# Nanobody edits against a Streptomyces DUF6303 family protein

The target is a DUF6303 family protein from Streptomyces.

Target sequence: MTYEARMVTRFTGLWSLYIVTDSQWVSDWPAFDFARASAPNWAERMEALASLGYEPVNPEADWEWLELSEPDDYRVRLLARFPVQPLTSGAES

Starting nanobody, numbered sequentially along the chain: QVQLVESGGGLVQPRGSLRLSCAASGFTLDPFYMSWYRQAPGKEREMVSTILLLIGITNYSDSVKGRFTISRDNAKNTVYLHMNSLKPEDTAVYYCNAKSSYGNPWGQGTQVTVSS

A model of the two together, with the target as the first chain:
């Protein structure tokens, strides 16, 4: 199954990541807190995904960066999104 | 120590409105999600609404869609449940829950009673 990782700053300016899954409840979507203002590098993103049980669908693909605008917040925020899939175990039957 | 405090419950007539509040106290929790659950007497606790605080994505149970709205106020570090068109079957204790890097606390609940 292909899901989508999204990385975005909190209103405090600190980076967090979540995985959009097929759960009907957004509170079931896995999340990870980088807890810093600098954007995570590739290795840091991969470590976060692995800790949530995910890996890239295509490890050679680039993350897609988007601008966010909210009606009651005039600041523009950045969101990055990336296709992911559940980690495969190291064994196949 | 992180605590969630619900408020705004009470007795209301059918088709009435209430606004519940859920505030974090103690220290900054900075949750990923805030959710409202409810539990009527003799029933299991059920999710009512949830919000992803990072970007404001919301969900609702089918029973409350179009009547209830979850919202946030970042300035007050508070999440609200706006309840409109209330029905007797909405009578329950309403709980808020947070999911964060520091824990997933629950509030103690606030009673909502819709008279029949």
């Amino acid at each position: 199954m292909t899901y989508e990782a999204r990385m975005v700053t909190r209103f405090t300016g600190l980076w967090s990541l979540y995985i959009v899954t097929d759960s009907q409840w957004v509170s079931d979507w896995p999340a990870f807190d980088f807890a810093r203002a600098s954007a995570p590098n590739w290795a840091e993103r991969m470590e976060a995904l692995a800790s949530l049980g995910y890996e890239p669908v295509n490890p050679e693909a680039d993350w897609e960066w988007l601008e966010l605008s909210e009606p009651d917040d005039y600041r523009v925020r950045l969101l990055a999104r990336f296709p992911v899939q559940p980690l495969t175990s190291g064994a196949e039957s | 120590q992180v605590q969630l405090v619900e408020s705004g419950g009470g007795l209301v007539q059918p088709r009435g409105s209430l606004r519940l509040s859920c505030a974090a106290s103690g220290f900054t929790l900075d949750p990923f999600y805030m959710s409202w659950y409810r539990q009527a007497p003799g029933k299991e606790r059920e999710m009512v609404s949830t919000i992803l605080l990072l970007i404001g994505i919301t969900n609702y149970s089918d029973s409350v869609k179009g009547r209830f709205t979850i919202s946030r106020d970042n300035a007050k570090n508070t999440v609200y449940l706006h309840m409109n068109s209330l029905k007797p079957e909405d009578t329950a204790v309403y709980y808020c829950n947070a999911k964060s890097s520091y824990g997933n606390p629950w509030g103690q609940g606030t009673q909502v009673t819709v008279s029949s």

Structures and outcomes alike are computed, so every change in binding described here is a prediction rather than a measurement.

1. p.Phe32Val/p.Tyr33Arg is predicted to weaken binding greatly, and the starting design remains the running best. Binder Phe32 lies against target Arg10, Ala31, Phe32 and Asp33, while binder Tyr33 sits against target Val26, Ser27 and Trp29 and hydrogen-bonds to the backbone there. The variant cannot be placed reliably, perhaps because a short valine and a charged arginine are poor substitutes for those rings.

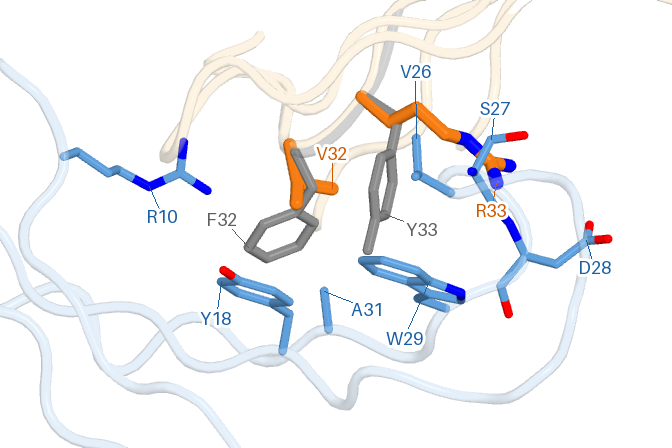
p.Phe32Val/p.Tyr33Arg overlaid on the earlier pose near target Arg10, Val26 and Trp29, with old side chains gray, new ones orange and target residues blue. Only one of the repeated predictions is pictured each time, with dashes for its possible hydrogen bonds; only those that persist from model to model count as bonds in the text.

2. p.Tyr33Phe/p.Ile55Met is predicted to strengthen binding and becomes the running best. Binder Phe33 gives up the tyrosine's hydrogen bonds but stays against target Val26, Ser27 and Trp29. Where Ile55 touches target Val8 and Tyr18, Met55 reaches Tyr18, Leu68 and Leu79. The longer, flexible side chain may suit that hydrophobic patch, though either edit could be responsible.

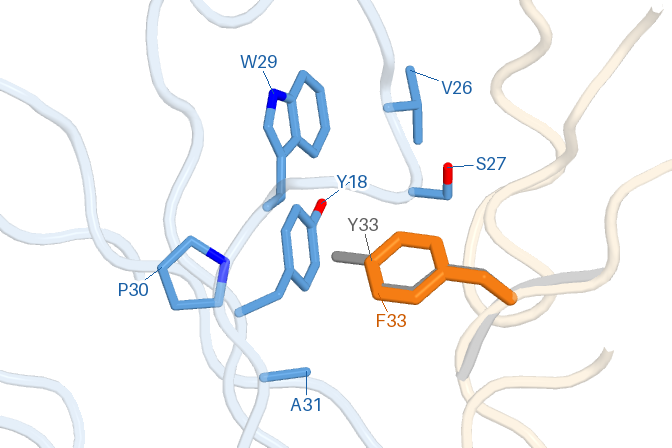
p.Tyr33Phe beside target Val26, Ser27 and Trp29.

3. p.Phe33Asn/p.Leu54Glu comes out behind in the prediction and is dropped. Binder Asn33 keeps only target Ser27, losing Val26 and Trp29. Binder Glu54 gains a hydrogen bond to target Ser16 but lacks the leucine's packing against Arg10 and Tyr18. The new polar contact probably does not repay the lost nonpolar surface.

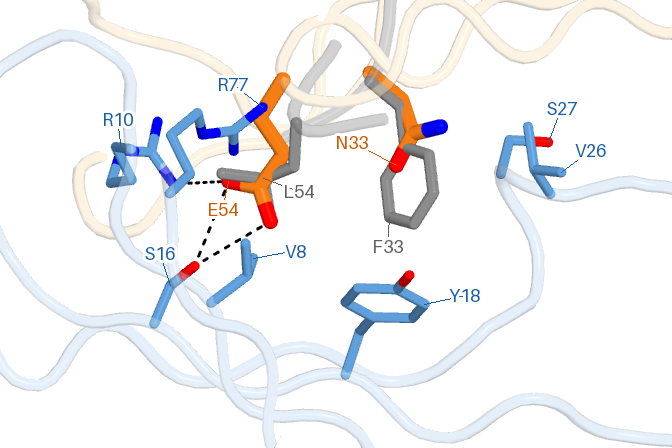
p.Phe33Asn/p.Leu54Glu with target Ser16, Tyr18, Val26 and Ser27.

4. With p.Pro31Gln/p.Asn59Tyr, the modelled interaction gets much weaker, and neither edit is kept. In the running best, Pro31 only grazes target Arg10, whereas Asn59 rests on target Trp25 and Val26 and hydrogen-bonds to the Val26 backbone. No dependable pose emerges for the variant. Tyrosine may be too long to make that bond, and losing proline may loosen the binder's CDR1 loop.

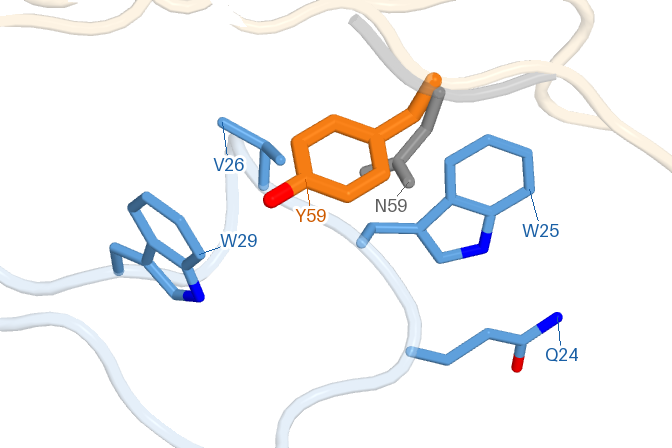
p.Asn59Tyr superimposed on the earlier pose, near target Gln24, Trp25 and Val26.

5. p.Phe33Tyr/p.Asn59Thr is expected to be a much weaker binder and is set aside. Binder Tyr33 recovers its hydrogen bonds to the backbone of target Val26 and Trp29. Binder Thr59 keeps target Trp25 but leaves Val26, bonding to the Gln24 backbone instead. Extra hydrogen bonds are evidently no guarantee of a gain, and the cost could lie in burying the tyrosine hydroxyl, losing the asparagine's contacts, or both.

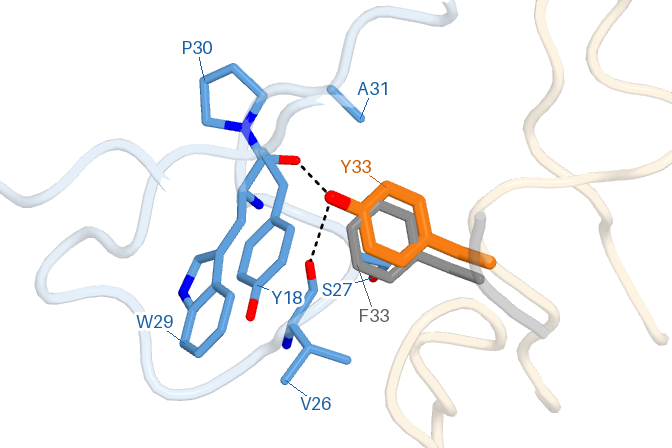
p.Phe33Tyr among target Val26, Ser27, Trp29 and Ala31.

6. p.Leu54Glu/p.Met55Trp is predicted to impair binding severely, so design 2 stays the running best. Binder Leu54 covers target Val8, Arg10 and Tyr18, and Met55 meets target Tyr18, Leu68 and Leu79. The new contacts are too uncertain to read, but a charge next to a bulky, rigid indole plausibly fits this largely nonpolar surface badly.

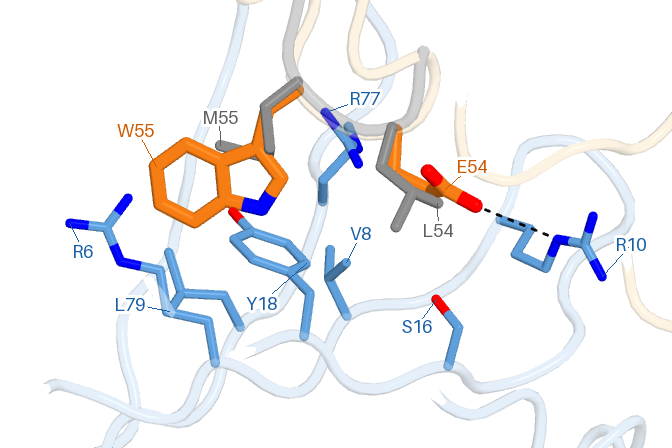
p.Leu54Glu/p.Met55Trp near target Val8, Arg10, Tyr18 and Leu79.

7. p.Phe32Leu/p.Ile57Val comes out far behind in the prediction and is discarded. Binder Leu32 retains target Arg10 but loses the target strand from Ala31 to Asp33, and Val57 only brushes target Trp29, on which Ile57 rests. Binder Phe33 also loses Trp29, while Leu54 and Met55 lose target Tyr18. Trimming these side chains seems to loosen the packing around them too.

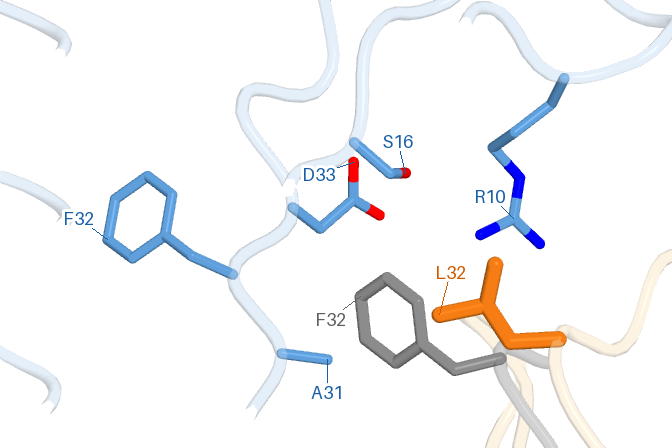
p.Phe32Leu facing target Arg10, Ala31, Phe32 and Asp33.

8. p.Met55Trp/p.Ser101Tyr is predicted to weaken binding sharply and is not carried forward. It replaces the methionine on the hydrophobic patch and a binder serine that hydrogen-bonds to target Asp33. Without a trustworthy pose, crowding by the large rings is only a guess. Trp55 has now fared badly twice, each time alongside another edit.

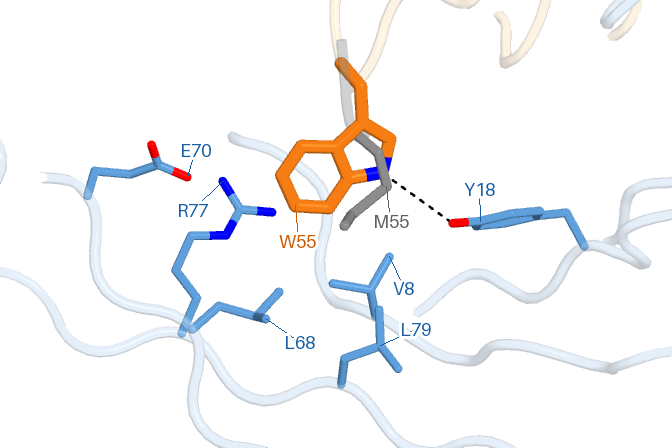
p.Met55Trp beside target Tyr18, Leu68 and Leu79.

9. p.Asp30Pro/p.Phe32His is predicted to improve binding and takes over as the running best. Binder Pro30 forfeits the aspartate's salt bridge to target Arg10 but preserves the backbone hydrogen bond and packing. Binder His32 leaves Arg10, stays on target Ala31, Phe32 and Asp33, and adds a hydrogen bond to Asp33. Nearby, binder Leu29 gains target Asp33 and Ala35, and binder Phe33 gains Ala31. Proline may steady the loop while histidine offers the strand a ring with a polar edge.

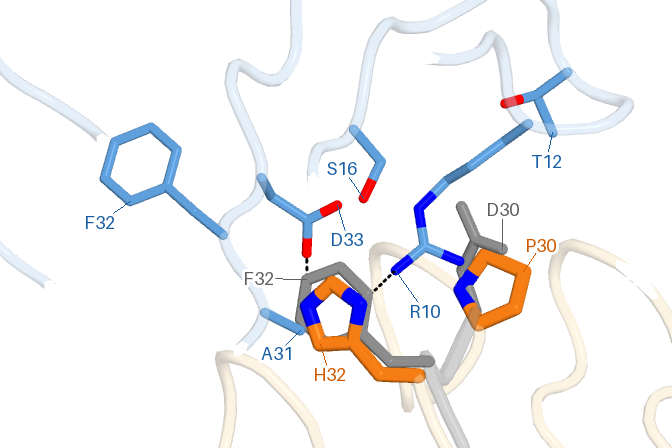
p.Asp30Pro/p.Phe32His with target Arg10, Ala31, Phe32 and Asp33.

10. With p.Leu54Ser/p.Tyr102Lys, the modelled interaction gets stronger, and both edits join the running best. Binder Ser54 sheds the leucine's packing on target Val8, Arg10, Ser16 and Tyr18, keeping just its backbone hydrogen bond to Arg77. Neither residue at binder position 102 touches the target consistently. The edited sites thus do not explain the gain, although CDR1 may settle better: binder Pro30 now meets target Thr12, and the Pro31 backbone bonds to target Arg10.

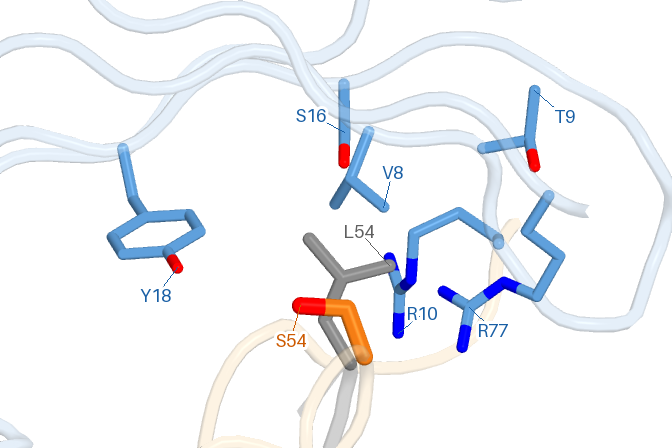
p.Leu54Ser near target Val8, Arg10, Tyr18 and Arg77.

11. p.Thr50His/p.Leu52Glu is expected to be a far weaker binder and is dropped. Binder Thr50 fits against target Val26 and Ser27, and Leu52 against target Tyr18. The variant finds no convincing placement. Histidine may be too large for the first site, and glutamate would probably pay to shed water at the second.

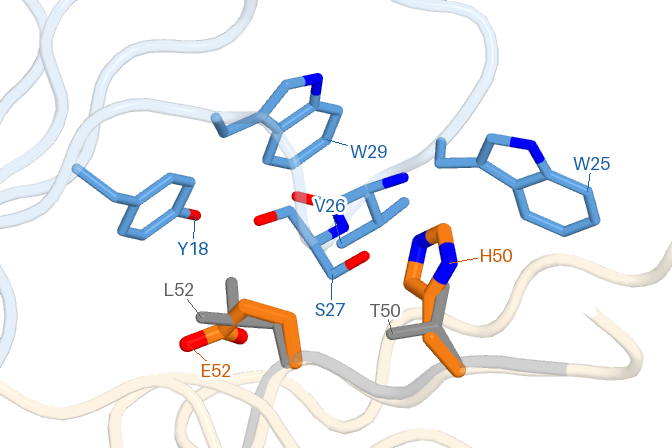
p.Thr50His/p.Leu52Glu laid over the earlier pose, by target Tyr18, Val26 and Ser27.

12. p.His32Trp/p.Phe33Leu is predicted to impair binding greatly, leaving the running best unchanged. Binder Trp32 touches only target Ala31, without the histidine's bond to Asp33, and binder Leu33 holds target Val26 and Ser27 but misses Trp29 and Ala31. The nanobody shifts, and its Leu29, Thr50 and Ile57 also lose contacts. This suggests that the shapes at positions 32 and 33 help set the whole pose.

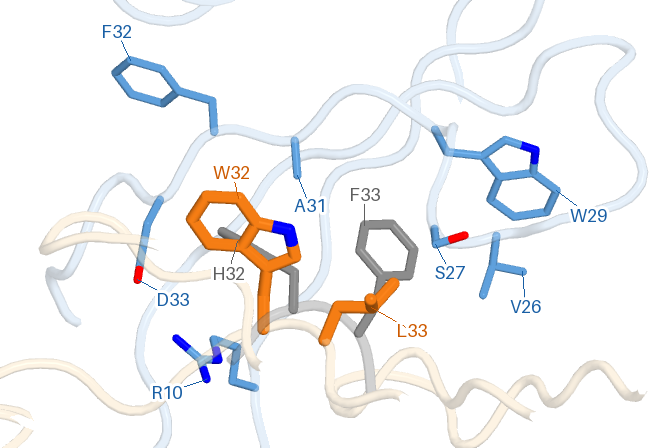
p.His32Trp/p.Phe33Leu with target Val26, Trp29, Ala31 and Asp33.

13. p.Ile57Phe/p.Lys99His comes out behind in the prediction and is not kept. Binder Phe57 still lies on target Trp29, and His99 reproduces the lysine's packing and hydrogen bond to the backbone of target Ser27. The losses appear elsewhere, as binder Phe33 leaves target Ala31 and binder Asn59 stops packing against target Val26. The new rings may be accommodated at the expense of other contacts.

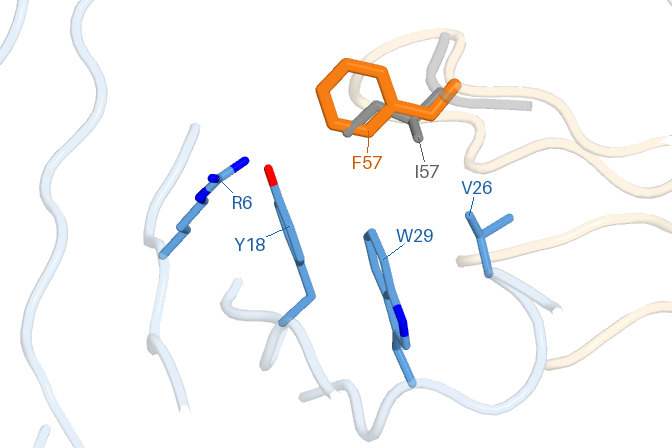
p.Ile57Phe next to target Tyr18, Val26 and Trp29.

14. For p.Ser35Tyr/p.Ser101Arg, the modelled interaction gets far weaker, and design 10 remains the running best. Binder Ser35 sits at the fringe of target Ser27, and Ser101 hydrogen-bonds to target Asp33. Arginine could in principle pair with that aspartate, but there is no reliable pose to show it. One or both sites may lack room for a large side chain.

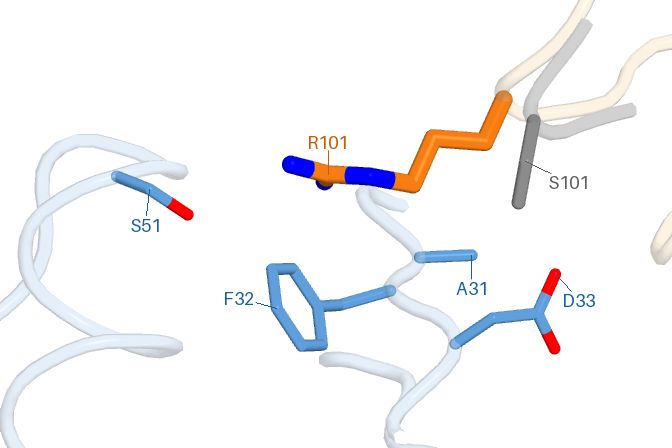
p.Ser101Arg placed on the earlier pose, near target Ala31, Phe32 and Asp33.

15. p.Leu52Met/p.Ser54Asp is predicted to leave binding about the same, so the running best stands. Binder Met52 takes over the leucine's contact with target Tyr18. Binder Asp54 keeps the backbone bond to target Arg77 and packs against Arg10 and Phe11, adding a salt bridge to the former and a hydrogen bond to the latter's backbone. These gains may be offset by the cost of desolvating the charge and by packing lost at binder His32, Phe33 and Thr50.

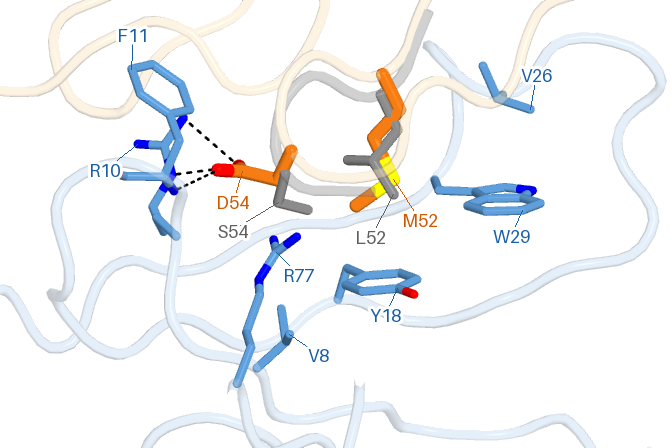
p.Leu52Met/p.Ser54Asp among target Arg10, Phe11, Tyr18 and Arg77.

16. p.His32Pro/p.Ser54Ile is expected to be a much weaker binder and is discarded. Binder Ile54 restores packing on target Val8, Arg10 and Tyr18, but Pro32 retains only target Ala31. Target Asp33 loses its hydrogen bonds from binder positions 32 and 101, and the CDR1 contacts gained in design 10 disappear. Added hydrophobic contact apparently cannot make up for these losses.

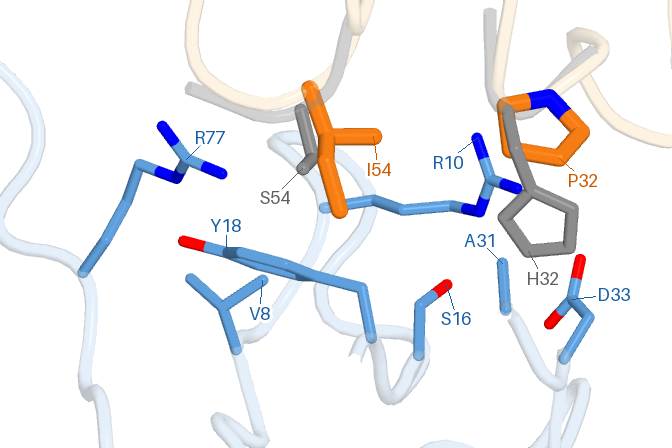
p.His32Pro/p.Ser54Ile with target Val8, Arg10, Ala31 and Asp33.

17. p.Leu52Tyr/p.Ser54Pro is predicted to weaken binding by a wide margin and is set aside. Binder Tyr52 stays on target Tyr18, and Pro54 touches target Arg10 while keeping the backbone bond to Arg77. Farther off, binder Pro30 loses target Thr12, His32 loses target Phe32, and Ser101 loses its bond to target Asp33. A bulkier, stiffer CDR2 may keep the other loops from seating.

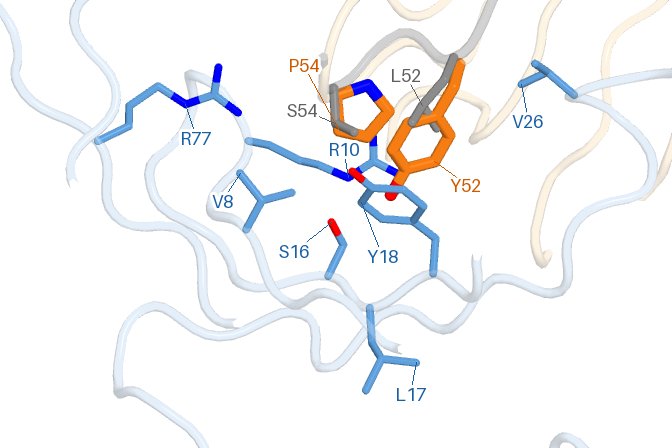
p.Leu52Tyr/p.Ser54Pro beside target Arg10, Tyr18 and Arg77.

18. p.Thr58Met/p.Asn59Val comes out far behind in the prediction and is dropped. Binder Thr58 hardly reaches target Val26, whereas Asn59 packs there and bonds to the backbone, which a valine side chain cannot do. The variant's placement is uncertain. Together with designs 4 and 5, this points to a need for asparagine, though position 59 is never edited alone.

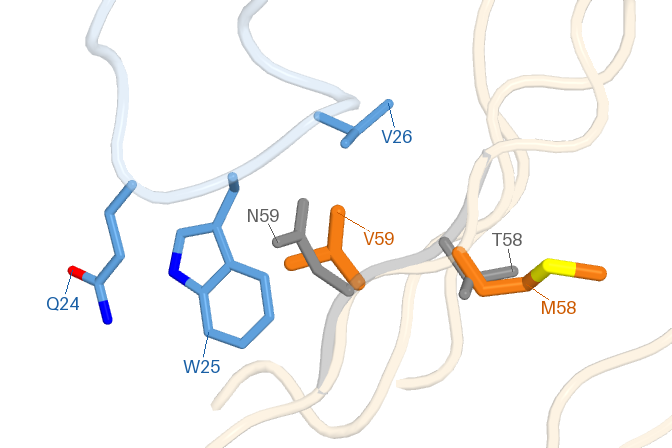
p.Thr58Met/p.Asn59Val overlaid on the earlier pose, by target Gln24, Trp25 and Val26.

19. p.Leu29Ile/p.Leu52Ala is predicted to impair binding and is not carried forward. Binder Ile29 keeps target Ala35 but loses Asp33, while Ala52 no longer reaches target Tyr18 and only skims Val26. Earlier branching at one site and a shorter side chain at the other probably leave gaps, which new packing by binder Thr50 and Ser101 does not offset.

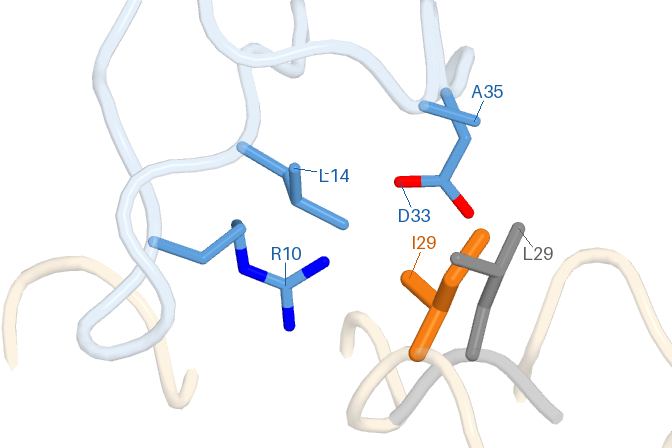
p.Leu29Ile near target Leu14, Asp33 and Ala35.

The overall best is design 10, which carries p.Asp30Pro/p.Phe32His/p.Tyr33Phe/p.Leu54Ser/p.Ile55Met/p.Tyr102Lys. It is expected to be a far stronger binder than the starting nanobody, and its interface is modelled with confidence.

Final sequence: QVQLVESGGGLVQPRGSLRLSCAASGFTLPPHFMSWYRQAPGKEREMVSTILLSMGITNYSDSVKGRFTISRDNAKNTVYLHMNSLKPEDTAVYYCNAKSSKGNPWGQGTQVTVSS

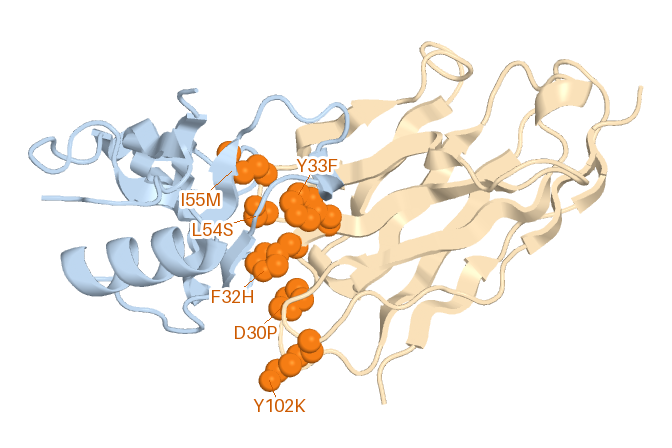
The whole final complex, with the target pale blue, the binder pale orange and side chains that differ from the start as orange spheres.

Because the edits come in pairs, what this target wants at any single position is an inference. In CDR1, the predictions favor rings of moderate size: His32 lying along target Ala31 to Asp33 and bonding to the aspartate, and Phe33 covering target Val26, Ser27, Trp29 and Ala31. Binder Leu29 extends that packing, and the backbones of binder Pro30 and Pro31 hold target Arg10 without needing a salt bridge.

In CDR2, they favor nonaromatic hydrophobic side chains, with Leu52 on target Tyr18 (methionine appears tolerated), Met55 on the target patch of Val8, Tyr18, Leu68 and Leu79, and Ile57 on target Trp29. Binder position 54 bonds to target Arg77 through its backbone, so serine suffices. Binder Thr50, Asn59 and Lys99 are worth keeping along target Trp25 to Ser27, as is the small Ser101 beside target Asp33.

The predictions go against designs that remove the aromatic rings at binder positions 32 and 33, replace Asn59, or put bulky side chains at 35, 50, 55 or 101. They also give no reward for new local contacts that come with a looser fit of CDR1 against the target.